Interviewer: The target is the molybdopterin synthase sulfur carrier subunit from Bursaphelenchus: MPVKVLLFGKAAELAGKKETFLEVHGEIRYETLLSNVFDSLPELNTIRENCVIAVDQKYGSTNEWFHIKDNTEIAIIPPLSGG

The starting antibody Fv, numbered sequentially along each chain, is: VH: EVQLQESGPSLVKPSQTLSLTCSVTGDSVTYRAQSWIRKFPGNKLEYMGYIDVIGSTYYHPSLKSRISITRDTSKNQYYLQLNSVTTEDTATYYCASGQNSVWGAGTTVTVSS VL: DIVLTQSPATLSVTPGDSVSLSCRASQSVSSLLHWYQQKSHESPRLLIKYATTLESGIPSRFSGSGSGTDFTLSINSVETEDFGMYFCQQLYDLPFTFGGGTKLEIK

Predicted structure:
């Protein structure tokens, strides 16, 4: 089952959509989730090093494990420029 | 284990359409973006374009008027169509996935009368 | 298009030598650069992803370094199976261009 992916800011601009669905399943580390997202959507590459992936509204961190289910929501949060 | 295999003609006449198939096993064609890359005589590699997991395509600007990349999820296959070929399209054609961690074996296509 | 310049074009070495291959980008590509090996009659094989990350199954004698515009692939103690072509590819901006390659050959 594809999992809902929300795209914010620059991510939405690059993808041309605010929402999409990806095939991401099961037990996965943050780094692997990051790779799967960008392997699926190469148009997002320019923001890869500075974006954060959130799972069910919680920002992911390096080495964290997630259990991705059919009702999981993934968010691609690009870098903010207001700094 | 993901594997990709190109298939199609090895010889195409000028002005015809080149059609290639990439067959994927071990993974769904919808799990990763699928790209086509070609290698010219003289070892020059050219990134031709991709189709991403949601079906959006990118084409190299120099090819945009004559290239099409499509997929068939029921057959687990991706396709390249290149219209109006010339001898300059003679190359080895590769399909690749995952920004490009997995490559097919390649298929050599000669465009000649 | 971002141009990748690889040097040297050909590198002749004896097995056991340590070597470095250069890839220089015409503008910053951050760390979004991959290295590939292609032996005669084979398809390209991913060695290093994102400038420094060794792909699973690749021997530890391969390593990558650099970011921005200057990248290096290093092979510590070249083995006979390492001879062939090496390409870099940037994945920062479309089209995802390749370098012209470095041929690693036996001296």
């Amino acid at each position: 089952m594809p999992v809902k992916v929300l795209l914010f800011g620059k991510a939405a601009e690059l993808a041309g959509k605010k929402e999409t669905f990806l095939e991401v399943h099961g037990e996965i580390r943050y780094e692997t989730l990051l790779s799967n997202v960008f392997d699926s959507l190469p148009e997002l590459n320019t923001i890869r090093e500075n974006c954060v992936i959130a799972v069910d509204q919680k920002y992911g961190s390096t080495n964290e494990w997630f259990h991705i289910k059919d009702n999981t929501e993934i968010a691609i949060i690009p870098p903010l420029s207001g700094g | 284990e993901v594997q990709l295999q190109e298939s199609g003609p090895s010889l195409v006449k000028p002005s015809q359409t080149l059609s290639l198939t990439c067959s994927v096993t071990g993974d769904s064609v919808t799990y990763r973006a699928q790209s086509w890359i070609r290698k010219f005589p003289g070892n020059k590699l050219e990134y031709m374009g991709y189709i991403d997991v949601i079906g959006s395509t990118y084409y190299h600007p120099s090819l945009k008027s004559r290239i099409s990349i499509t997929r068939d999820t029921s057959k687990n296959q991706y396709y390249l169509q290149l219209n109006s070929v010339t001898t300059e399209d003679t190359a080895t054609y590769y399909c690749a996935s995952g920004q490009n961690s997995v490559w097919g074996a390649g298929t050599t296509v000669t465009v000649s009368s | 298009d971002i141009v990748l310049t690889q040097s040297p074009a050909t590198l002749s070495v004896t097995p056991g030598d340590s070597v470095s291959l250069s890839c220089r980008a015409s503008q910053s590509v951050s760390s979004l650069l991959h290295w590939y090996q292609q032996k005669s009659h084979e398809s390209p094989r991913l060695l290093i992803k994102y400038a420094t990350t060794l792909e699973s199954g690749i021997p530890s004698r391969f390593s990558g370094s650099g970011s921005g515009t200057d990248f290096t692939l290093s092979i510590n103690s070249v083995e006979t199976e390492d001879f062939g072509m090496y390409f870099c590819q940037q994945l920062y901006d479309l089209p995802f261009t390749f370098g012209g390659g470095t041929k690693l050959e036996i001296k």

Where does it sit?

Designer: Mainly on the target's largely helical stretch from Asn36 to Glu49, and also near its Lys17 and Glu23. All structures and binding effects here are predicted, not measured.

Interviewer: The first round mutates heavy-chain arginine 32 to proline and isoleucine 54 to aspartate. What do the originals touch?

Designer: Arg32 contacts target Asn36 and Asp39, while Ile54 rests against target Lys17 and Leu41. The pair underperforms the start badly in silico, so the start remains the current lead. No reliable binding arrangement emerges. Proline may distort its loop, or aspartate may dislike a partly greasy site.

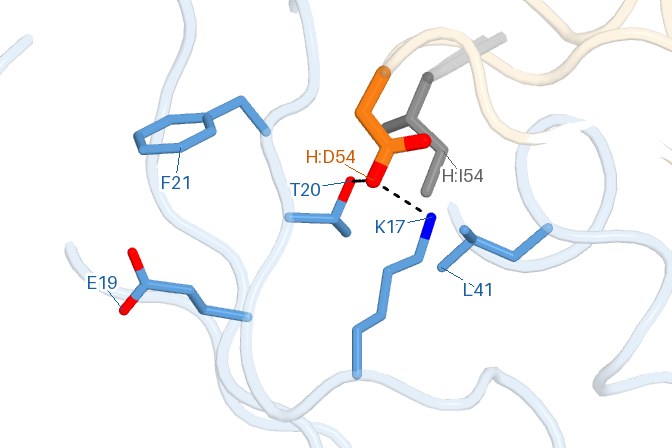
Heavy-chain isoleucine 54 to aspartate near target Lys17 and Leu41, with the old side chain gray, the new orange and target residues blue. Each close-up shows one of several predicted models, with close polar atoms joined by dashes; some don't hold up in repeat predictions, and the text doesn't count them.

Interviewer: Next, heavy-chain aspartate 52 to glutamine and serine 56 to aspartate?

Designer: Asp52 touches target Leu41 and lies near the like-charged Glu43; Ser56 has no lasting partner. This design scores above the start and becomes the current lead. Gln52 hydrogen-bonds to target Lys17 and Glu43, and Asp56 forms a salt bridge with Lys17. Moving the negative charge plausibly trades repulsion for attraction.

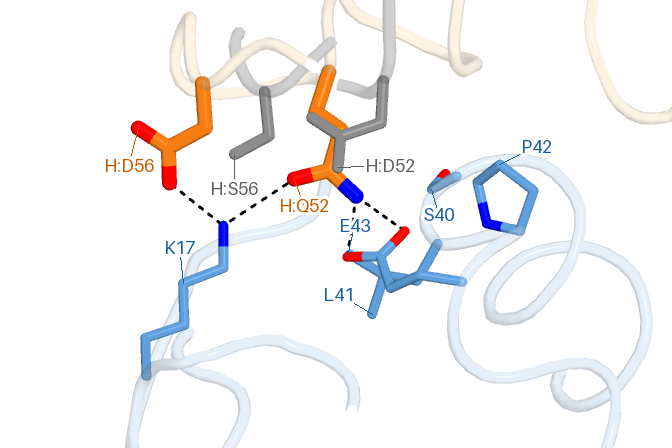
Heavy-chain aspartate 52 to glutamine and serine 56 to aspartate, near target Lys17 and Glu43.

Interviewer: What about heavy-chain glycine 98 to asparagine with light-chain leucine 91 to threonine?

Designer: Gly98 grazes target Asp39, and Leu91's backbone hydrogen-bonds to target Asn45. The result is inferior by the score and is dropped. Thr91 keeps that bond, but Asn98 finds no stable partner, the antibody shifts, and heavy-chain Arg32 loses its salt bridge to Asp39. Either mutation could be responsible.

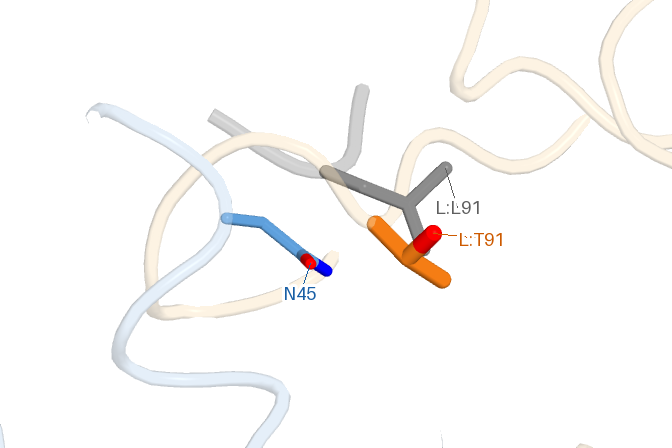
Light-chain leucine 91 to threonine beside target Asn45.

Interviewer: And heavy-chain valine 53 to proline?

Designer: Valine leans on target Leu22. Proline outperforms it in silico, giving a new current lead. The ring touches both Leu22 and Ser40 on the target, while heavy-chain Gln52 gains contact with target Leu41 and heavy-chain Tyr50 bonds to the backbone of target Glu43. Proline probably steadies CDR-H2 in a shape that fits.

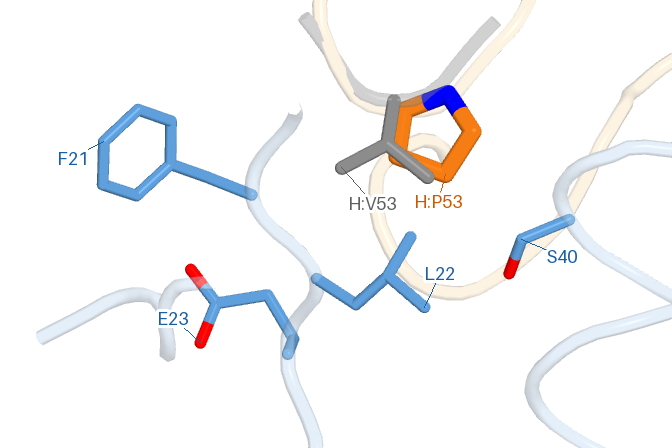
Heavy-chain valine 53 to proline near target Leu22 and Ser40.

Interviewer: Suppose heavy-chain glutamine 52 goes back to aspartate.

Designer: Gln52 links target Lys17 and Glu43 and touches Leu41. The reversal scores below the current lead, so glutamine stays. Aspartate gains a salt bridge to Lys17 but again sits near Glu43, and heavy-chain Tyr50 loses its bond to that residue's backbone. Between opposite charges, a neutral amide that can both donate and accept hydrogen bonds seems the better fit.

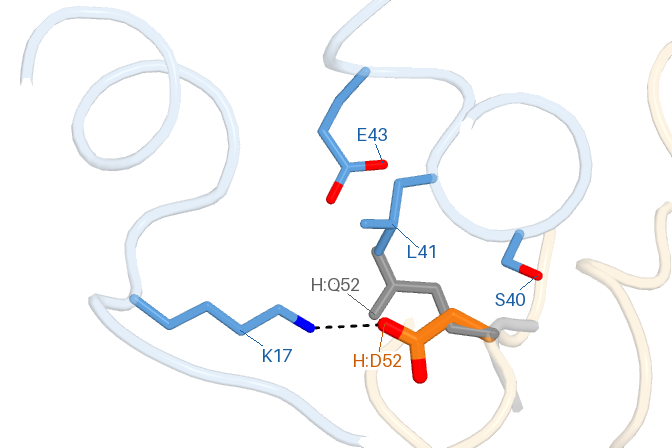
Heavy-chain glutamine 52 to aspartate near target Lys17 and Glu43.

Interviewer: How about heavy-chain arginine 32 to threonine and aspartate 56 to glutamate?

Designer: The originals form salt bridges with target Asp39 and Lys17, respectively. The mutant underperforms in silico and is set aside. Glu56 keeps its bridge, while Thr32 merely touches Asp39. Heavy-chain Gln52 also loses target Lys17, and Pro53 loses target Leu22. The shorter residue at 32 or the longer one at 56 may unsettle the loops.

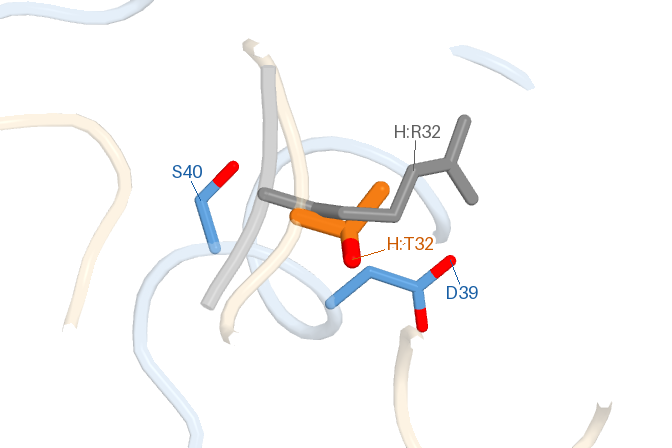
Heavy-chain arginine 32 to threonine near target Asp39 and Ser40.

Interviewer: On the light chain, tyrosine 92 to phenylalanine and phenylalanine 96 to threonine?

Designer: Tyr92 lies against target Thr46, and Phe96 against target Pro42. By the score this pair is inferior, and neither is kept. Phe92 preserves its contact, but Thr96 no longer holds onto the target. Aromatic rings stack well on proline, so losing that cover is the likelier cause.

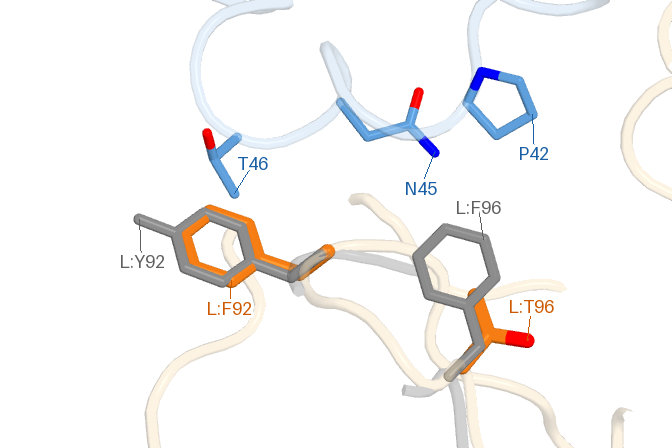
Light-chain tyrosine 92 to phenylalanine and phenylalanine 96 to threonine, near target Pro42 and Thr46.

Interviewer: What does heavy-chain tyrosine 50 to leucine do?

Designer: Tyr50 covers target Pro42 and hydrogen-bonds to both the side chain and backbone of Glu43. Leucine scores far below the current lead and is rejected. The prediction settles on no dependable complex, presumably because leucine offers neither the flat ring nor the hydroxyl.

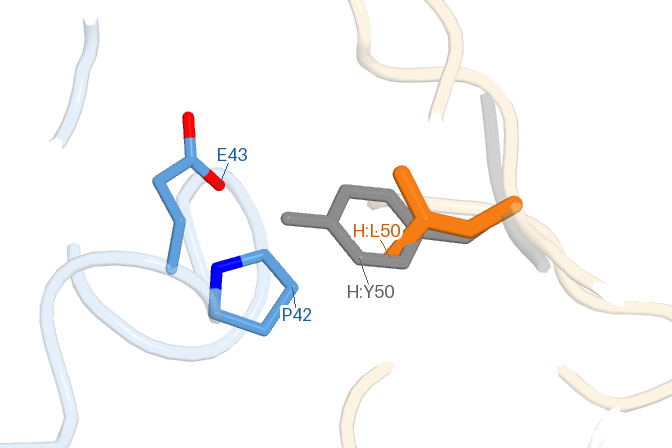
Heavy-chain tyrosine 50 to leucine near target Pro42 and Glu43.

Interviewer: Then heavy-chain tyrosine 31 to phenylalanine, with proline 53 to valine?

Designer: Tyr31 rests on target Glu23 and bonds through its backbone to Ser40; Pro53 touches target Leu22 and Ser40. The combination is greatly inferior by the score, so the current lead stands. Phe31 retains both contacts, whereas Val53 loses Ser40 and heavy-chain Gln52 loses target Leu41. Removing proline looks the more probable cause.

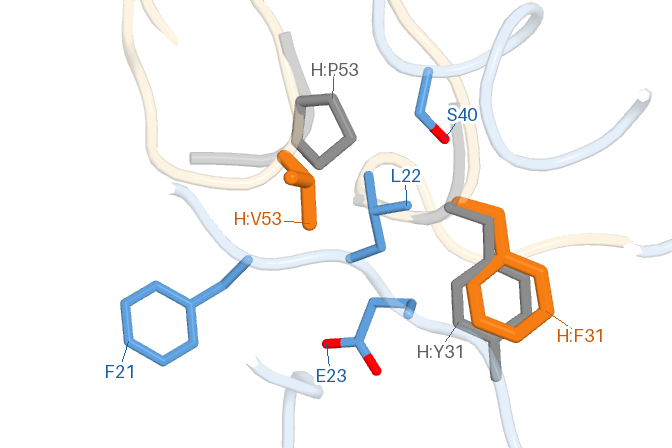
Heavy-chain tyrosine 31 to phenylalanine and proline 53 to valine, near target Leu22, Glu23 and Ser40.

Interviewer: And heavy-chain alanine 33 to tyrosine?

Designer: Ala33 nestles against target Ser40 and Pro42, with a backbone-to-backbone hydrogen bond to Asp39. Tyrosine underperforms by a wide margin in silico, and alanine stays. Tyr33 touches Asp39 and Pro42, but the backbone bond disappears, as does heavy-chain Arg32's salt bridge. The bulky ring likely keeps the backbones apart.

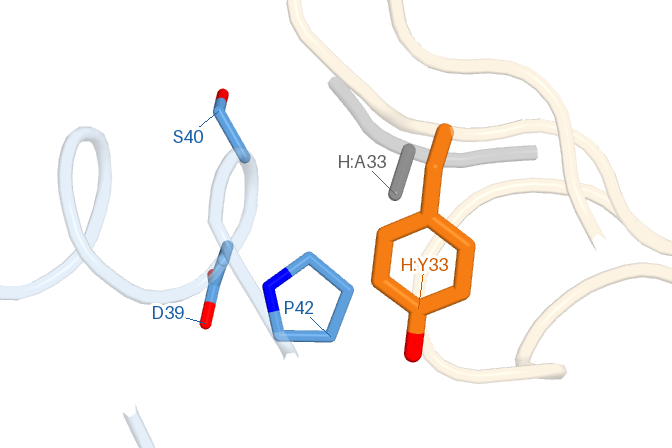
Heavy-chain alanine 33 to tyrosine near target Asp39, Ser40 and Pro42.

Interviewer: What of light-chain leucine 91 to isoleucine?

Designer: Leu91 bonds to target Asn45 through its backbone. Isoleucine scores about level, leaving the current lead in place. The bond persists, as expected for one that needs no particular side chain.

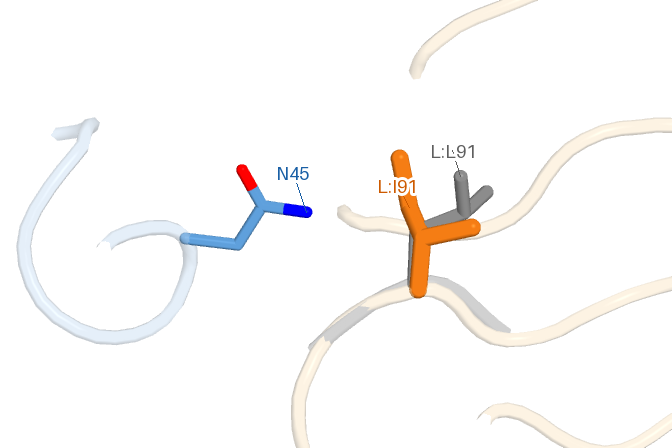
Light-chain leucine 91 to isoleucine beside target Asn45.

Interviewer: Now heavy-chain isoleucine 54 to valine and glutamine 99 to asparagine?

Designer: Ile54 touches target Phe21. Gln99 contacts target Asp39 and hydrogen-bonds to Asn45 and the Phe38 backbone. This pair is superior by the score and becomes the current lead. Val54 still meets Phe21, while Asn99 keeps both bonds and adds one to Asp39. Light-chain Tyr92 also gains a backbone bond with target Thr46. The shorter amide may fit more snugly, though the two mutations' effects aren't separated.

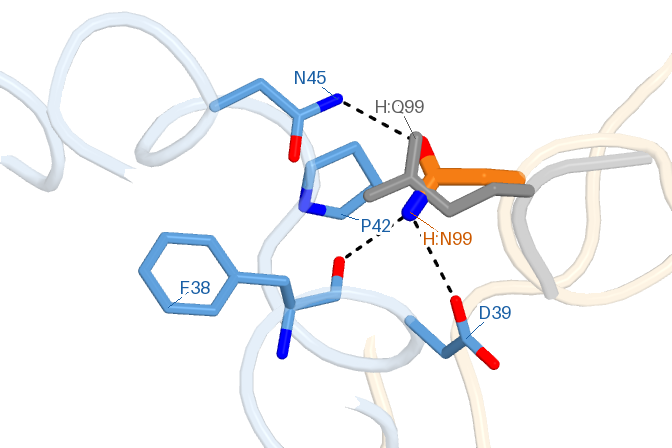
Heavy-chain glutamine 99 to asparagine near target Phe38, Asp39 and Asn45.

Interviewer: How does heavy-chain tyrosine 31 to phenylalanine fare with arginine 32 to lysine?

Designer: Tyr31 contacts target Glu23 and Ser40, and Arg32 pairs with target Asp39. In silico it is roughly a tie, and neither mutation is adopted. Phe31 keeps its contacts, and Lys32 touches Asp39 without a salt bridge, so that bridge appears dispensable, at least with a long, basic residue there.

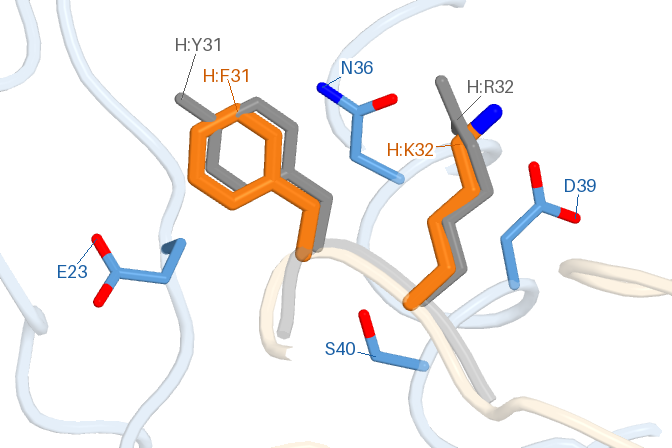
Heavy-chain tyrosine 31 to phenylalanine and arginine 32 to lysine, near target Glu23, Asp39 and Ser40.

Interviewer: Heavy-chain valine 54 to leucine?

Designer: Valine sits against target Phe21. Leucine scores below it and is discarded. It reaches target Thr20 as well as Phe21, but heavy-chain Thr30 loses a hydrogen bond to target Glu23. Leucine branches farther from the backbone, which may nudge the neighboring loop.

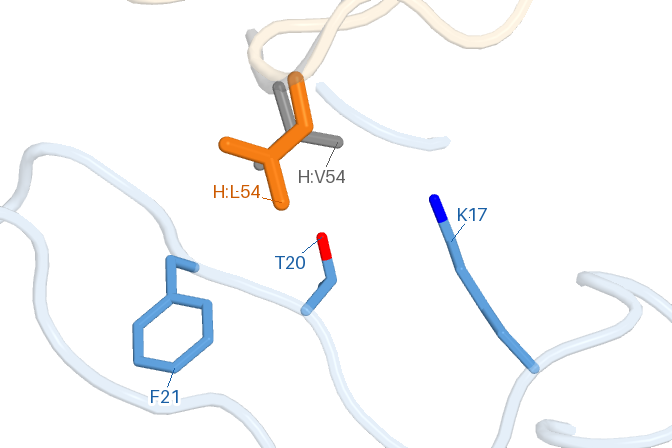
Heavy-chain valine 54 to leucine near target Thr20 and Phe21.

Interviewer: And heavy-chain tyrosine 31 to phenylalanine alone?

Designer: Tyr31 still meets target Glu23 and, through its backbone, Ser40. The score is essentially unchanged, and tyrosine remains. Both contacts survive, suggesting the hydroxyl adds little. That also points to the loss of proline as the trouble when this mutation accompanies heavy-chain Val53.

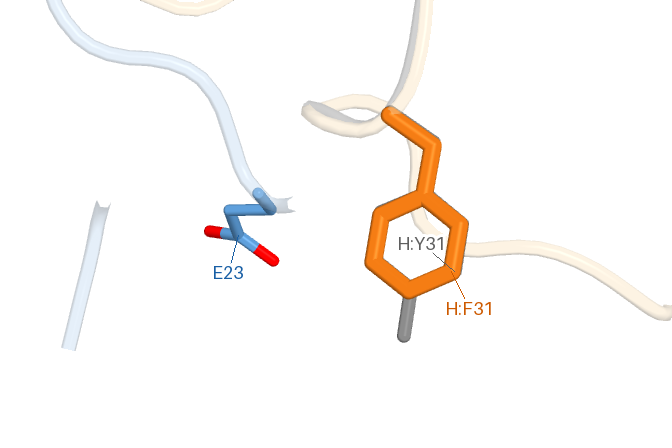
Heavy-chain tyrosine 31 to phenylalanine beside target Glu23.

Interviewer: What about heavy-chain valine 54 to isoleucine with light-chain serine 30 to glycine?

Designer: Val54 touches target Phe21, and Ser30 hydrogen-bonds to target Glu49. The variant scores on a par with the current lead, which stays. Ile54 keeps Phe21. Gly30 only brushes Glu49, but light-chain Ser31 picks up a backbone bond to it, perhaps compensating.

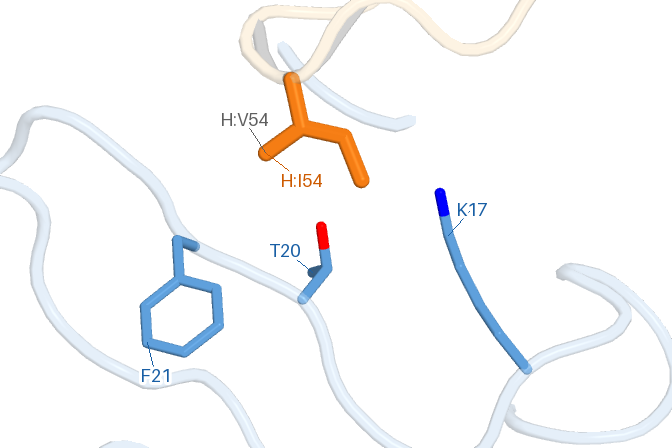
Heavy-chain valine 54 to isoleucine near target Phe21.

Interviewer: And light-chain serine 30 to arginine with aspartate 93 to tyrosine?

Designer: Ser30 bonds to target Glu49, while Asp93 scarcely reaches target Thr46. The pair performs comparably in silico and is not carried forward. Arg30 forms a salt bridge with Glu49 and Tyr93 settles against Thr46, but light-chain Tyr92 loses its backbone bonds to Thr46. Gains and losses may cancel.

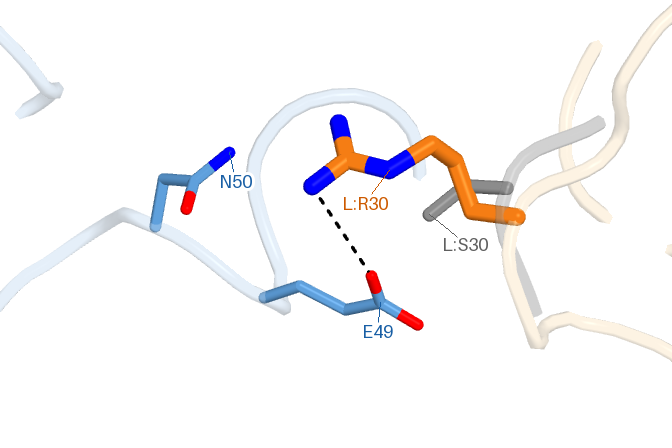
Light-chain serine 30 to arginine near target Glu49 and Asn50.

Interviewer: Which design is best overall?

Designer: The one carrying heavy-chain Gln52, Pro53, Val54, Asp56 and Asn99, with the light chain unchanged. It scores far above the start, with a confidently predicted interface: VH: EVQLQESGPSLVKPSQTLSLTCSVTGDSVTYRAQSWIRKFPGNKLEYMGYIQPVGDTYYHPSLKSRISITRDTSKNQYYLQLNSVTTEDTATYYCASGNNSVWGAGTTVTVSS VL: DIVLTQSPATLSVTPGDSVSLSCRASQSVSSLLHWYQQKSHESPRLLIKYATTLESGIPSRFSGSGSGTDFTLSINSVETEDFGMYFCQQLYDLPFTFGGGTKLEIK

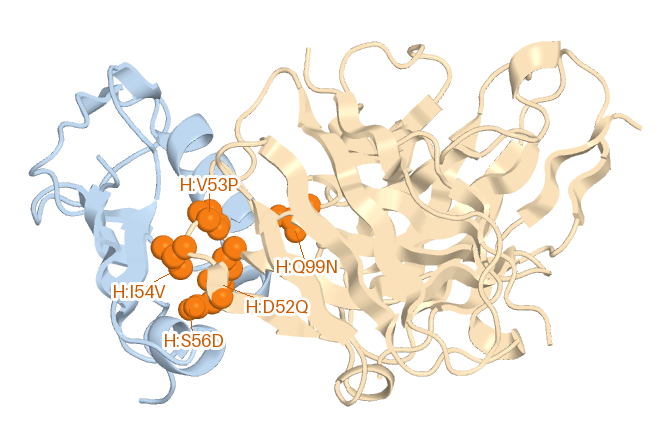
The final complex, with the target pale blue, the antibody pale orange and side chains that differ from the start as orange spheres.

Interviewer: So what does this target want from a binder?

Designer: The predictions favor aromatic cover for target Pro42 from heavy-chain Tyr50 and light-chain Phe96, with the tyrosine also bonding to target Glu43. On the heavy chain, they favor a small residue at 33, letting its backbone reach target Asp39; a neutral amide at 52, between target Lys17 and Glu43; proline at 53; and valine or isoleucine at 54, against target Phe21. The best design also has heavy-chain Asp56 facing target Lys17 and Asn99 bonding to target Phe38, Asp39 and Asn45, though each arrives alongside another mutation.

Heavy-chain 31 accepts phenylalanine, 32 accepts lysine, and light-chain 30 appears tolerant. The predictions disfavor heavy-chain bulk at 33, negative charge at 52, and leucine at 50 or 54. An added salt bridge or contact does not necessarily improve predicted binding, especially when existing hydrogen bonds are lost.